User: I have a nanobody designed against a bacterial cysteine-rich CPCC domain-containing protein.

Target: MTLPLRCPCCGYKTLVERAGDEICPVCFWEDDGQDDADADEVWGGPNGNLSLSQARANYRAFGASSERRKPFVRPPIPEELL

Starting nanobody: ELQLVESGGGLVQAGGSLTVSCAASGRPISNFISGWSRQAPGKERELVAGITRSGFTFYADSVKGRFTISRDNAKNTLYLQMNSLKPEDTAMYYCAARRRIPLSRRRRKVELYWGQGTQVTVSG

Predicted complex (target, then binder):
Amino acid sequence: MTLPLRCPCCGYKTLVERAGDEICPVCFWEDDGQDDADADEVWGGPNGNLSLSQARANYRAFGASSERRKPFVRPPIPEELL
Amino acid sequence: ELQLVESGGGLVQAGGSLTVSCAASGRPISNFISGWSRQAPGKERELVAGITRSGFTFYADSVKGRFTISRDNAKNTLYLQMNSLKPEDTAMYYCAARRRIPLSRRRRKVELYWGQGTQVTVSG
């Protein structure tokens, strides 16, 4: 397993740990530890009413985990693509 | 406990520059997502800039390109360099630090600390 780890929302290698509530710079998902098995659940923590499934759909649609987070994101850098 | 003390505010002319500082004590500021918020008279407090534990910085649209947040871990200090200041930047500037501690898979304990603020007044 090679650091950095992939963000569960956007898939880019932006996280130094999973489930640490760190903010992904590419999509602004605050990683509460959700992944595929519980992606449809709303956990209510740093992401509020946003499920990971909805965050993934949002990222595909407009480039951020939610509309409110669009101003804060940046595109992935080459190191994050691999 | 984490303690935050802002300094460096003052009166500055429009177009000018100013650096505000936030000295942290008690715990390393680098263990927190930290940043600056501001509150002008009659307005709600708004996020200005933030920096994550890993060093990612982010900014409100109203300050992008003019303000730069930085963190000096050796001095345990957070900075906000403000350039090209405008009268609408007039506000009390607050340093904040936040972390979430997992209690279980779904529950977090929130630690949130605020400084007392430093006034920035932009004239002209």

How does it sit?

Expert: Numbering sequentially along each chain, binder I33, L47, T52, F56 and F58 cover a hydrophobic patch of target I23, P25, F28 and F72. Binder T52 and S54 hydrogen-bond to target E22, while binder arginines 53, 98, 105, 106 and 108 form salt bridges with acidic target residues. All structures and outcomes here come from computation, not from an assay.

User: What do S54R and F58T do together in CDR2?

Expert: This mutant is a far poorer predicted binder. Originally, S54 bonds to target E22 and F58 rests against target I23, F28 and F72. The mutant cannot be placed reliably, so neither substitution can be singled out. The starting sequence remains the working design.

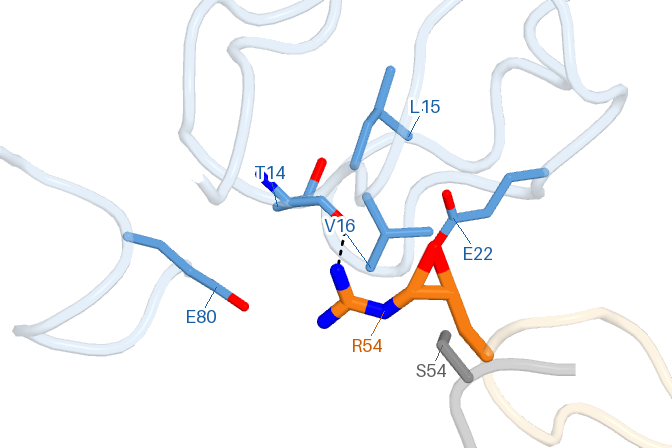
S54R is shown with target T14, V16 and E22, the old side chain in gray, the new in orange and the target in blue. Dashes in these pictures mark polar contacts in a single prediction; the discussion ignores those that don't recur across predictions.

User: What about R108S in CDR3?

Expert: R108S is predicted to boost binding. Arginine's salt bridge to target D21 and hydrogen bond to the D32 backbone give way to a backbone-to-backbone bond with target W43. Binder V110 also settles against target G45 and P46, although binder R53 loses its bridge to target E22. The smaller residue may let the loop lie closer. R108S joins the working design.

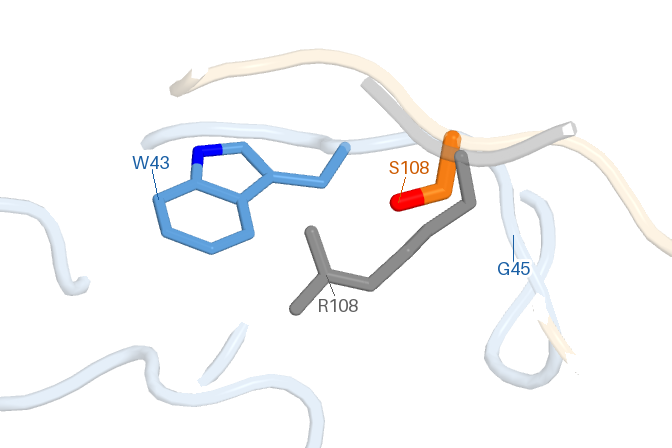
R108S is shown with target W43 and G45, the old binder overlaid on the new pose.

User: And R105L, in the same loop?

Expert: The ranking is essentially unchanged. Either side chain only grazes target W43, so the charge seems dispensable here. R105 stays.

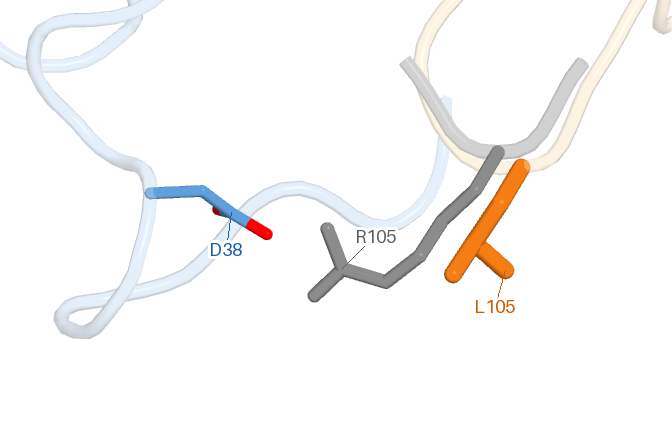
R105L is shown with target D38.

User: How does N31E in CDR1 fare?

Expert: It ranks about level and is not kept. Neither residue makes lasting contact with the target.

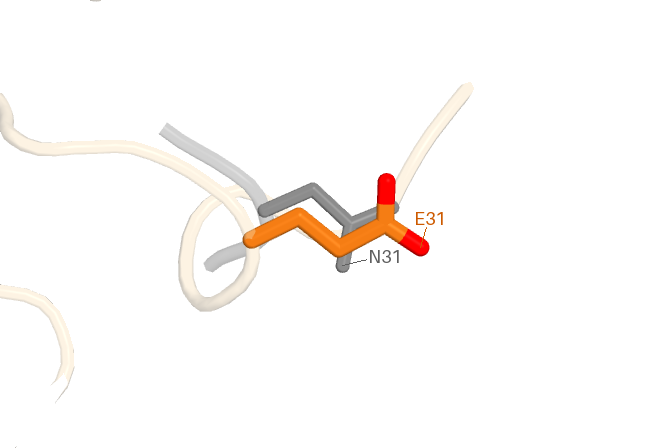
N31E is shown, with no target residue near enough to draw.

User: What if CDR3 takes R100D and S108R?

Expert: The calculation disfavors the pair. R100 lies against target D21, D32 and P46, forming a salt bridge with D21. Aspartate makes a backbone hydrogen bond there but puts negative charge beside D21, which is probably repulsive. S108R restores the bond to target D32 while undoing a helpful substitution, so either could contribute. Both are dropped.

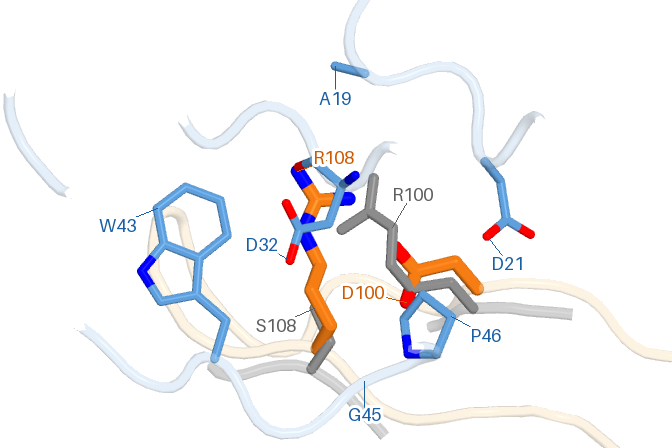
R100D and S108R are shown with target D21, D32, W43, G45 and P46.

User: And R53N in CDR2 with R105Y in CDR3?

Expert: This mutant ranks lower and is set aside. R53 pairs with target E17 and bonds to the G20 backbone, whereas asparagine merely brushes target D21. Position 105 loses its faint contact with target W43, and binder F56 leaves target P25. Losing R53's interactions is a plausible cause, though it is not isolated.

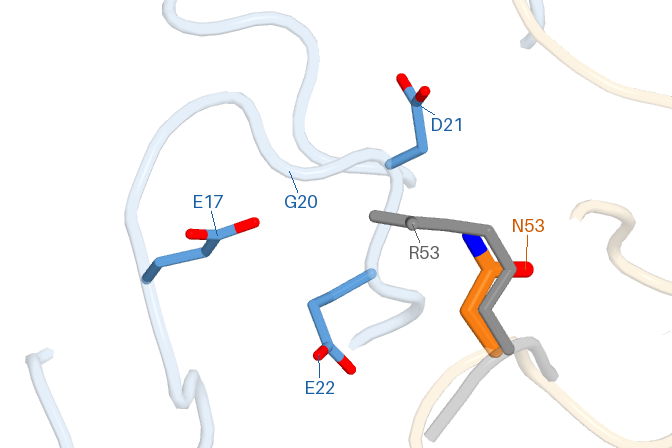
R53N is shown with target E17, G20, D21 and E22.

User: What does Y59F do in CDR2?

Expert: It makes no appreciable difference to the score. Both rings skim target P71 and F72, suggesting that the hydroxyl adds little. Y59 remains.

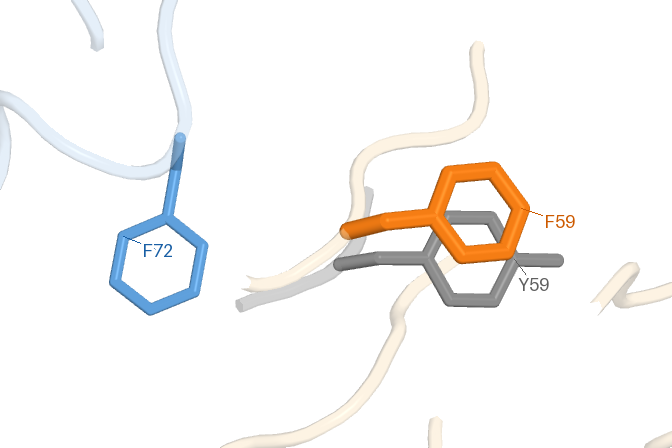
Y59F is shown with target F72.

User: And F58I next door?

Expert: F58I is far inferior by the score. Isoleucine still touches target I23, F28 and F72, so the contacts alone do not explain the drop. A flat ring may fit against the target's phenylalanines better than a branched chain. F58 is retained.

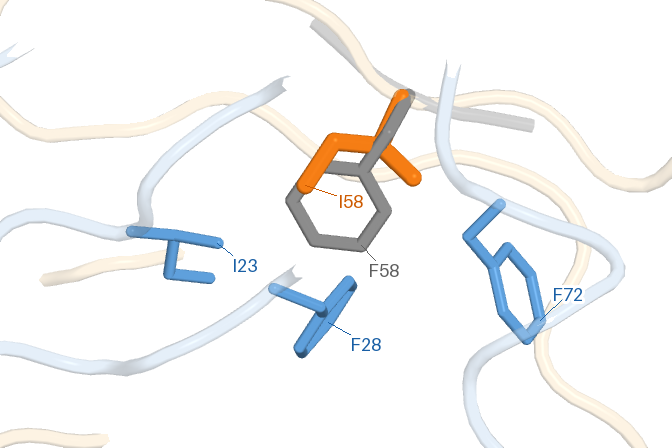
F58I is shown with target I23, F28 and F72.

User: What about N31E combined with K109G in CDR3?

Expert: The pair gives a better predicted binder. Position 31 still has no stable partner. Lysine lightly touches target G45, glycine lightly touches G45 and P46, and binder D61 leaves target P71. Since N31E alone is neutral, K109G probably drives the gain, perhaps by easing the loop's backbone geometry. Both enter the working design.

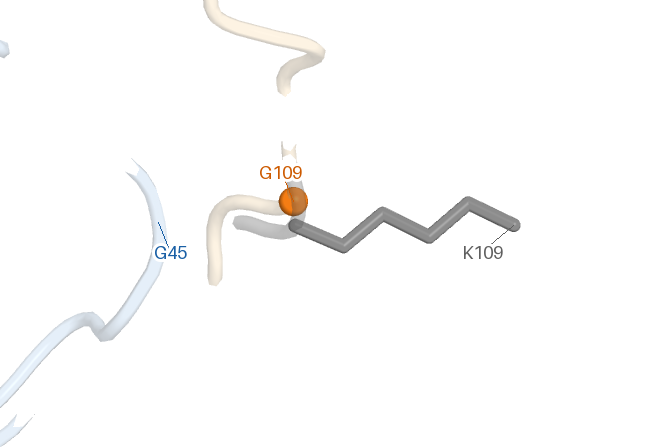
K109G is shown with target G45.

User: How does S54R do by itself?

Expert: It scores about the same and is not adopted. Serine's hydrogen bonds to target E22 are exchanged for a bond to the target T14 backbone and contact with V16 and E22. Binder T52 also loses its E22 bond. This tolerance points to F58T as the problem in the earlier pair, although the background differs.

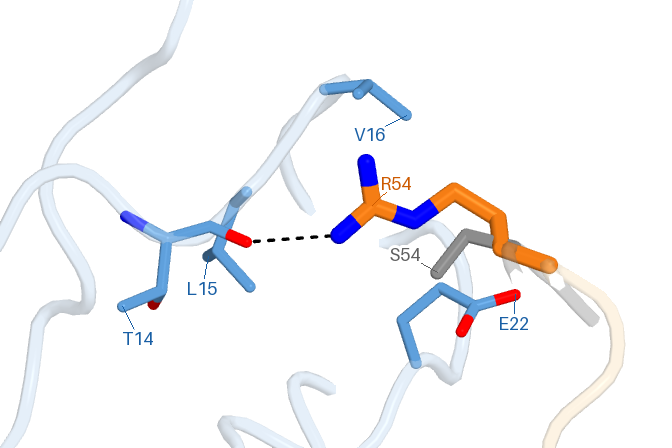
S54R is shown with target T14, L15, V16 and E22.

User: What happens with V110E in CDR3?

Expert: Predicted binding holds steady. Valine lies against target G45 and P46, while glutamate keeps the P46 contact, which may suffice. V110 stays.

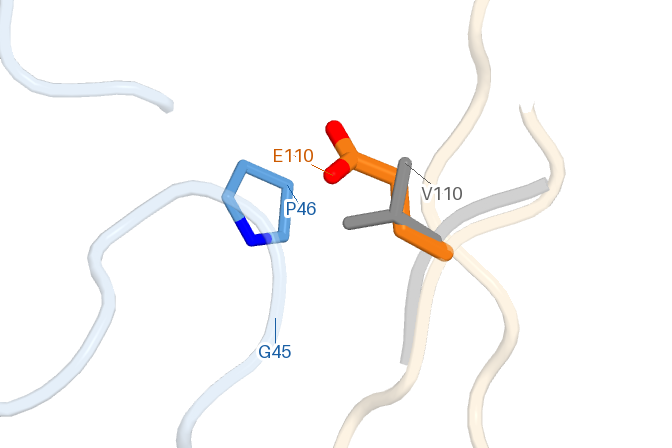
V110E is shown with target G45 and P46.

User: And V110H?

Expert: V110H is predicted to diminish binding, so it is discarded. Histidine makes only glancing contact with target G45 and P46. Its rigid ring may be unable to settle against the proline as valine and glutamate do.

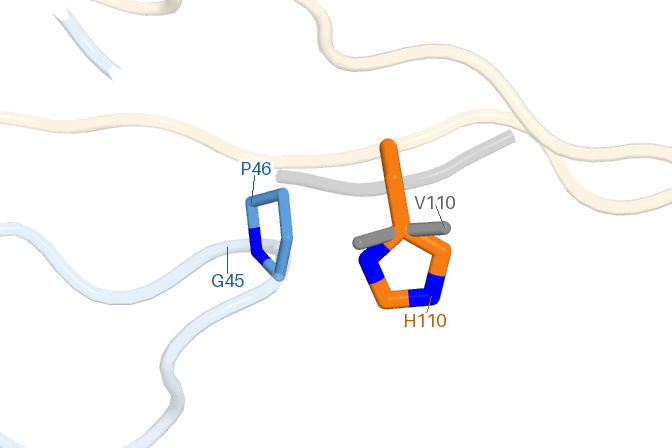
V110H is shown with target G45 and P46.

User: What about T52Y in CDR2 with R99N in CDR3?

Expert: The calculation strongly disfavors this mutant. T52 bonds to target E22 and sits against I23, while R99 has no consistent target partner. The mutant has no dependable pose. Tyrosine might crowd the interface, but an effect of R99N on the loop cannot be excluded. Neither is kept.

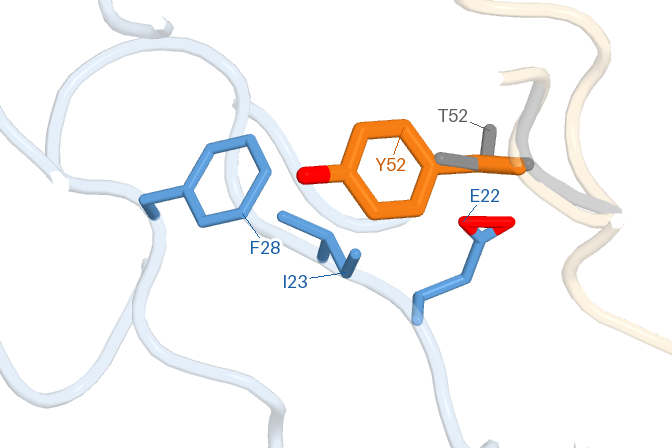
T52Y is shown with target E22, I23 and F28, the mutant overlaid on the earlier design's pose.

User: How does S54Y compare?

Expert: It roughly ties with the working design. Tyrosine trades serine's bonds to target E22 for one to E17 and leans on target V16 and E22. As with arginine, new contacts seem to offset lost ones. S54 remains.

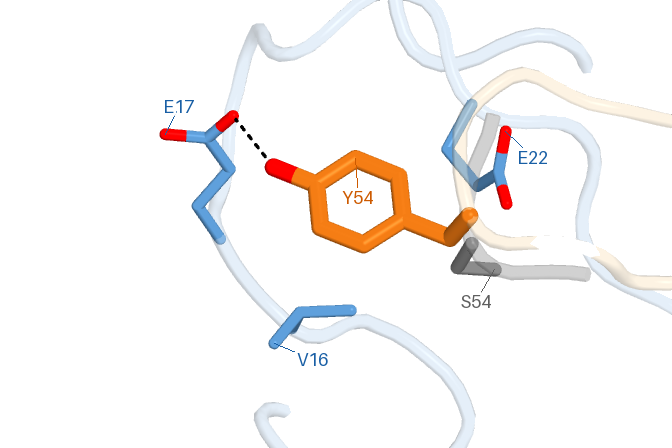
S54Y is shown with target V16, E17 and E22.

User: And F58L?

Expert: F58L is a poorer predicted binder. Leucine keeps target I23 and F28 but loses F72, which binder A60 now touches. Together with F58I, this suggests that hydrophobicity alone cannot replace the ring. F58 stays.

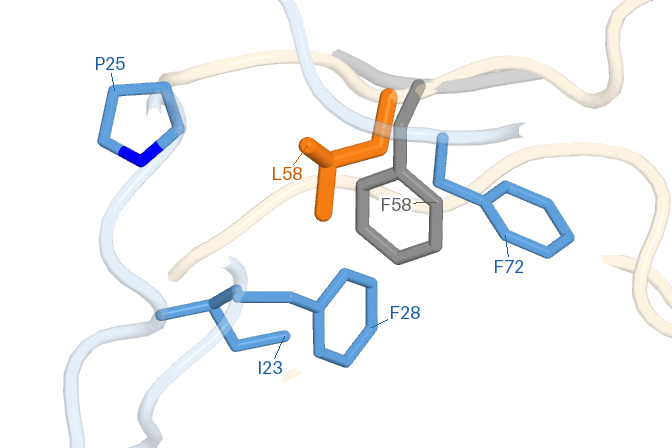
F58L is shown with target I23, P25, F28 and F72.

User: What does I33V do in CDR1?

Expert: It ranks higher and joins the working design. Both side chains rest on target I23. Meanwhile, binder F58 loses contact with I23, and binder R98 approaches the like-charged target R69. These changes do not explain the gain, though the shorter side chain may fit more comfortably.

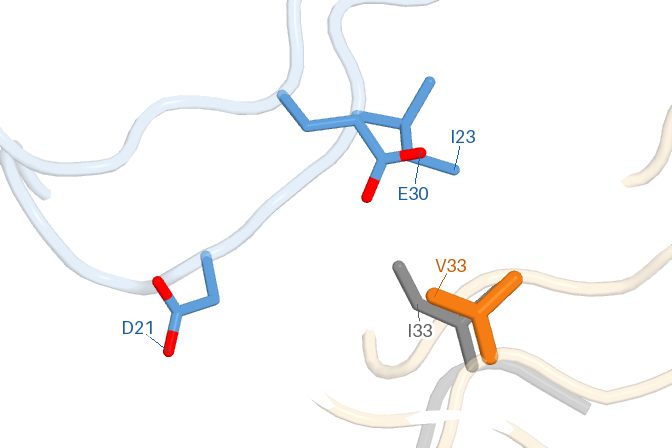
I33V is shown with target D21, I23 and E30.

User: Which design is best overall?

Expert: The one carrying N31E, I33V, R108S and K109G ranks far higher than the start and has a confidently predicted interface.

Its sequence is: ELQLVESGGGLVQAGGSLTVSCAASGRPISEFVSGWSRQAPGKERELVAGITRSGFTFYADSVKGRFTISRDNAKNTLYLQMNSLKPEDTAMYYCAARRRIPLSRRRSGVELYWGQGTQVTVSG

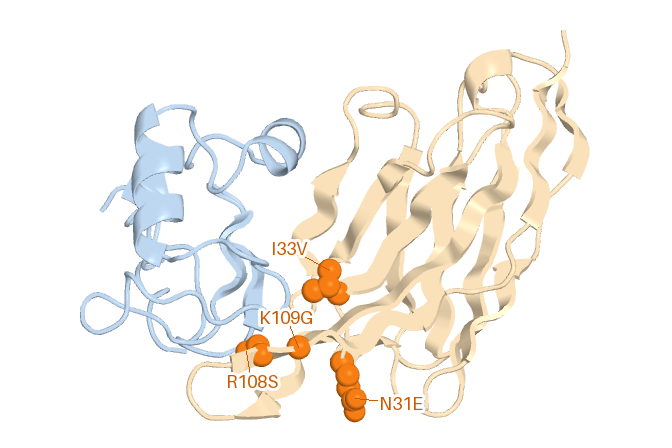
The whole complex is shown with the target pale blue, the binder pale orange and the substituted side chains as orange spheres.

User: What does this target want from a binder?

Expert: The predictions favor phenylalanine at binder position 58, against target F28 and F72, and compact valine at 33, against target I23. They also support keeping small, polar T52 beside target E22, and R53 and R100 near the target's acidic residues, though that evidence comes from paired substitutions. Binder R98 and R106 form modelled salt bridges to target E30 and E41 but are untested.

In CDR3, the calculation favors serine at 108, whose backbone pairs with target W43 and G45, probably glycine at 109, and a residue at 110 that can lie against target P46. Binder positions 31, 54, 59 and 105 tolerate the single substitutions tried. The predictions argue against aliphatic replacements at 58 and histidine at 110 and, less certainly, against bulk at 52 or negative charge at 100.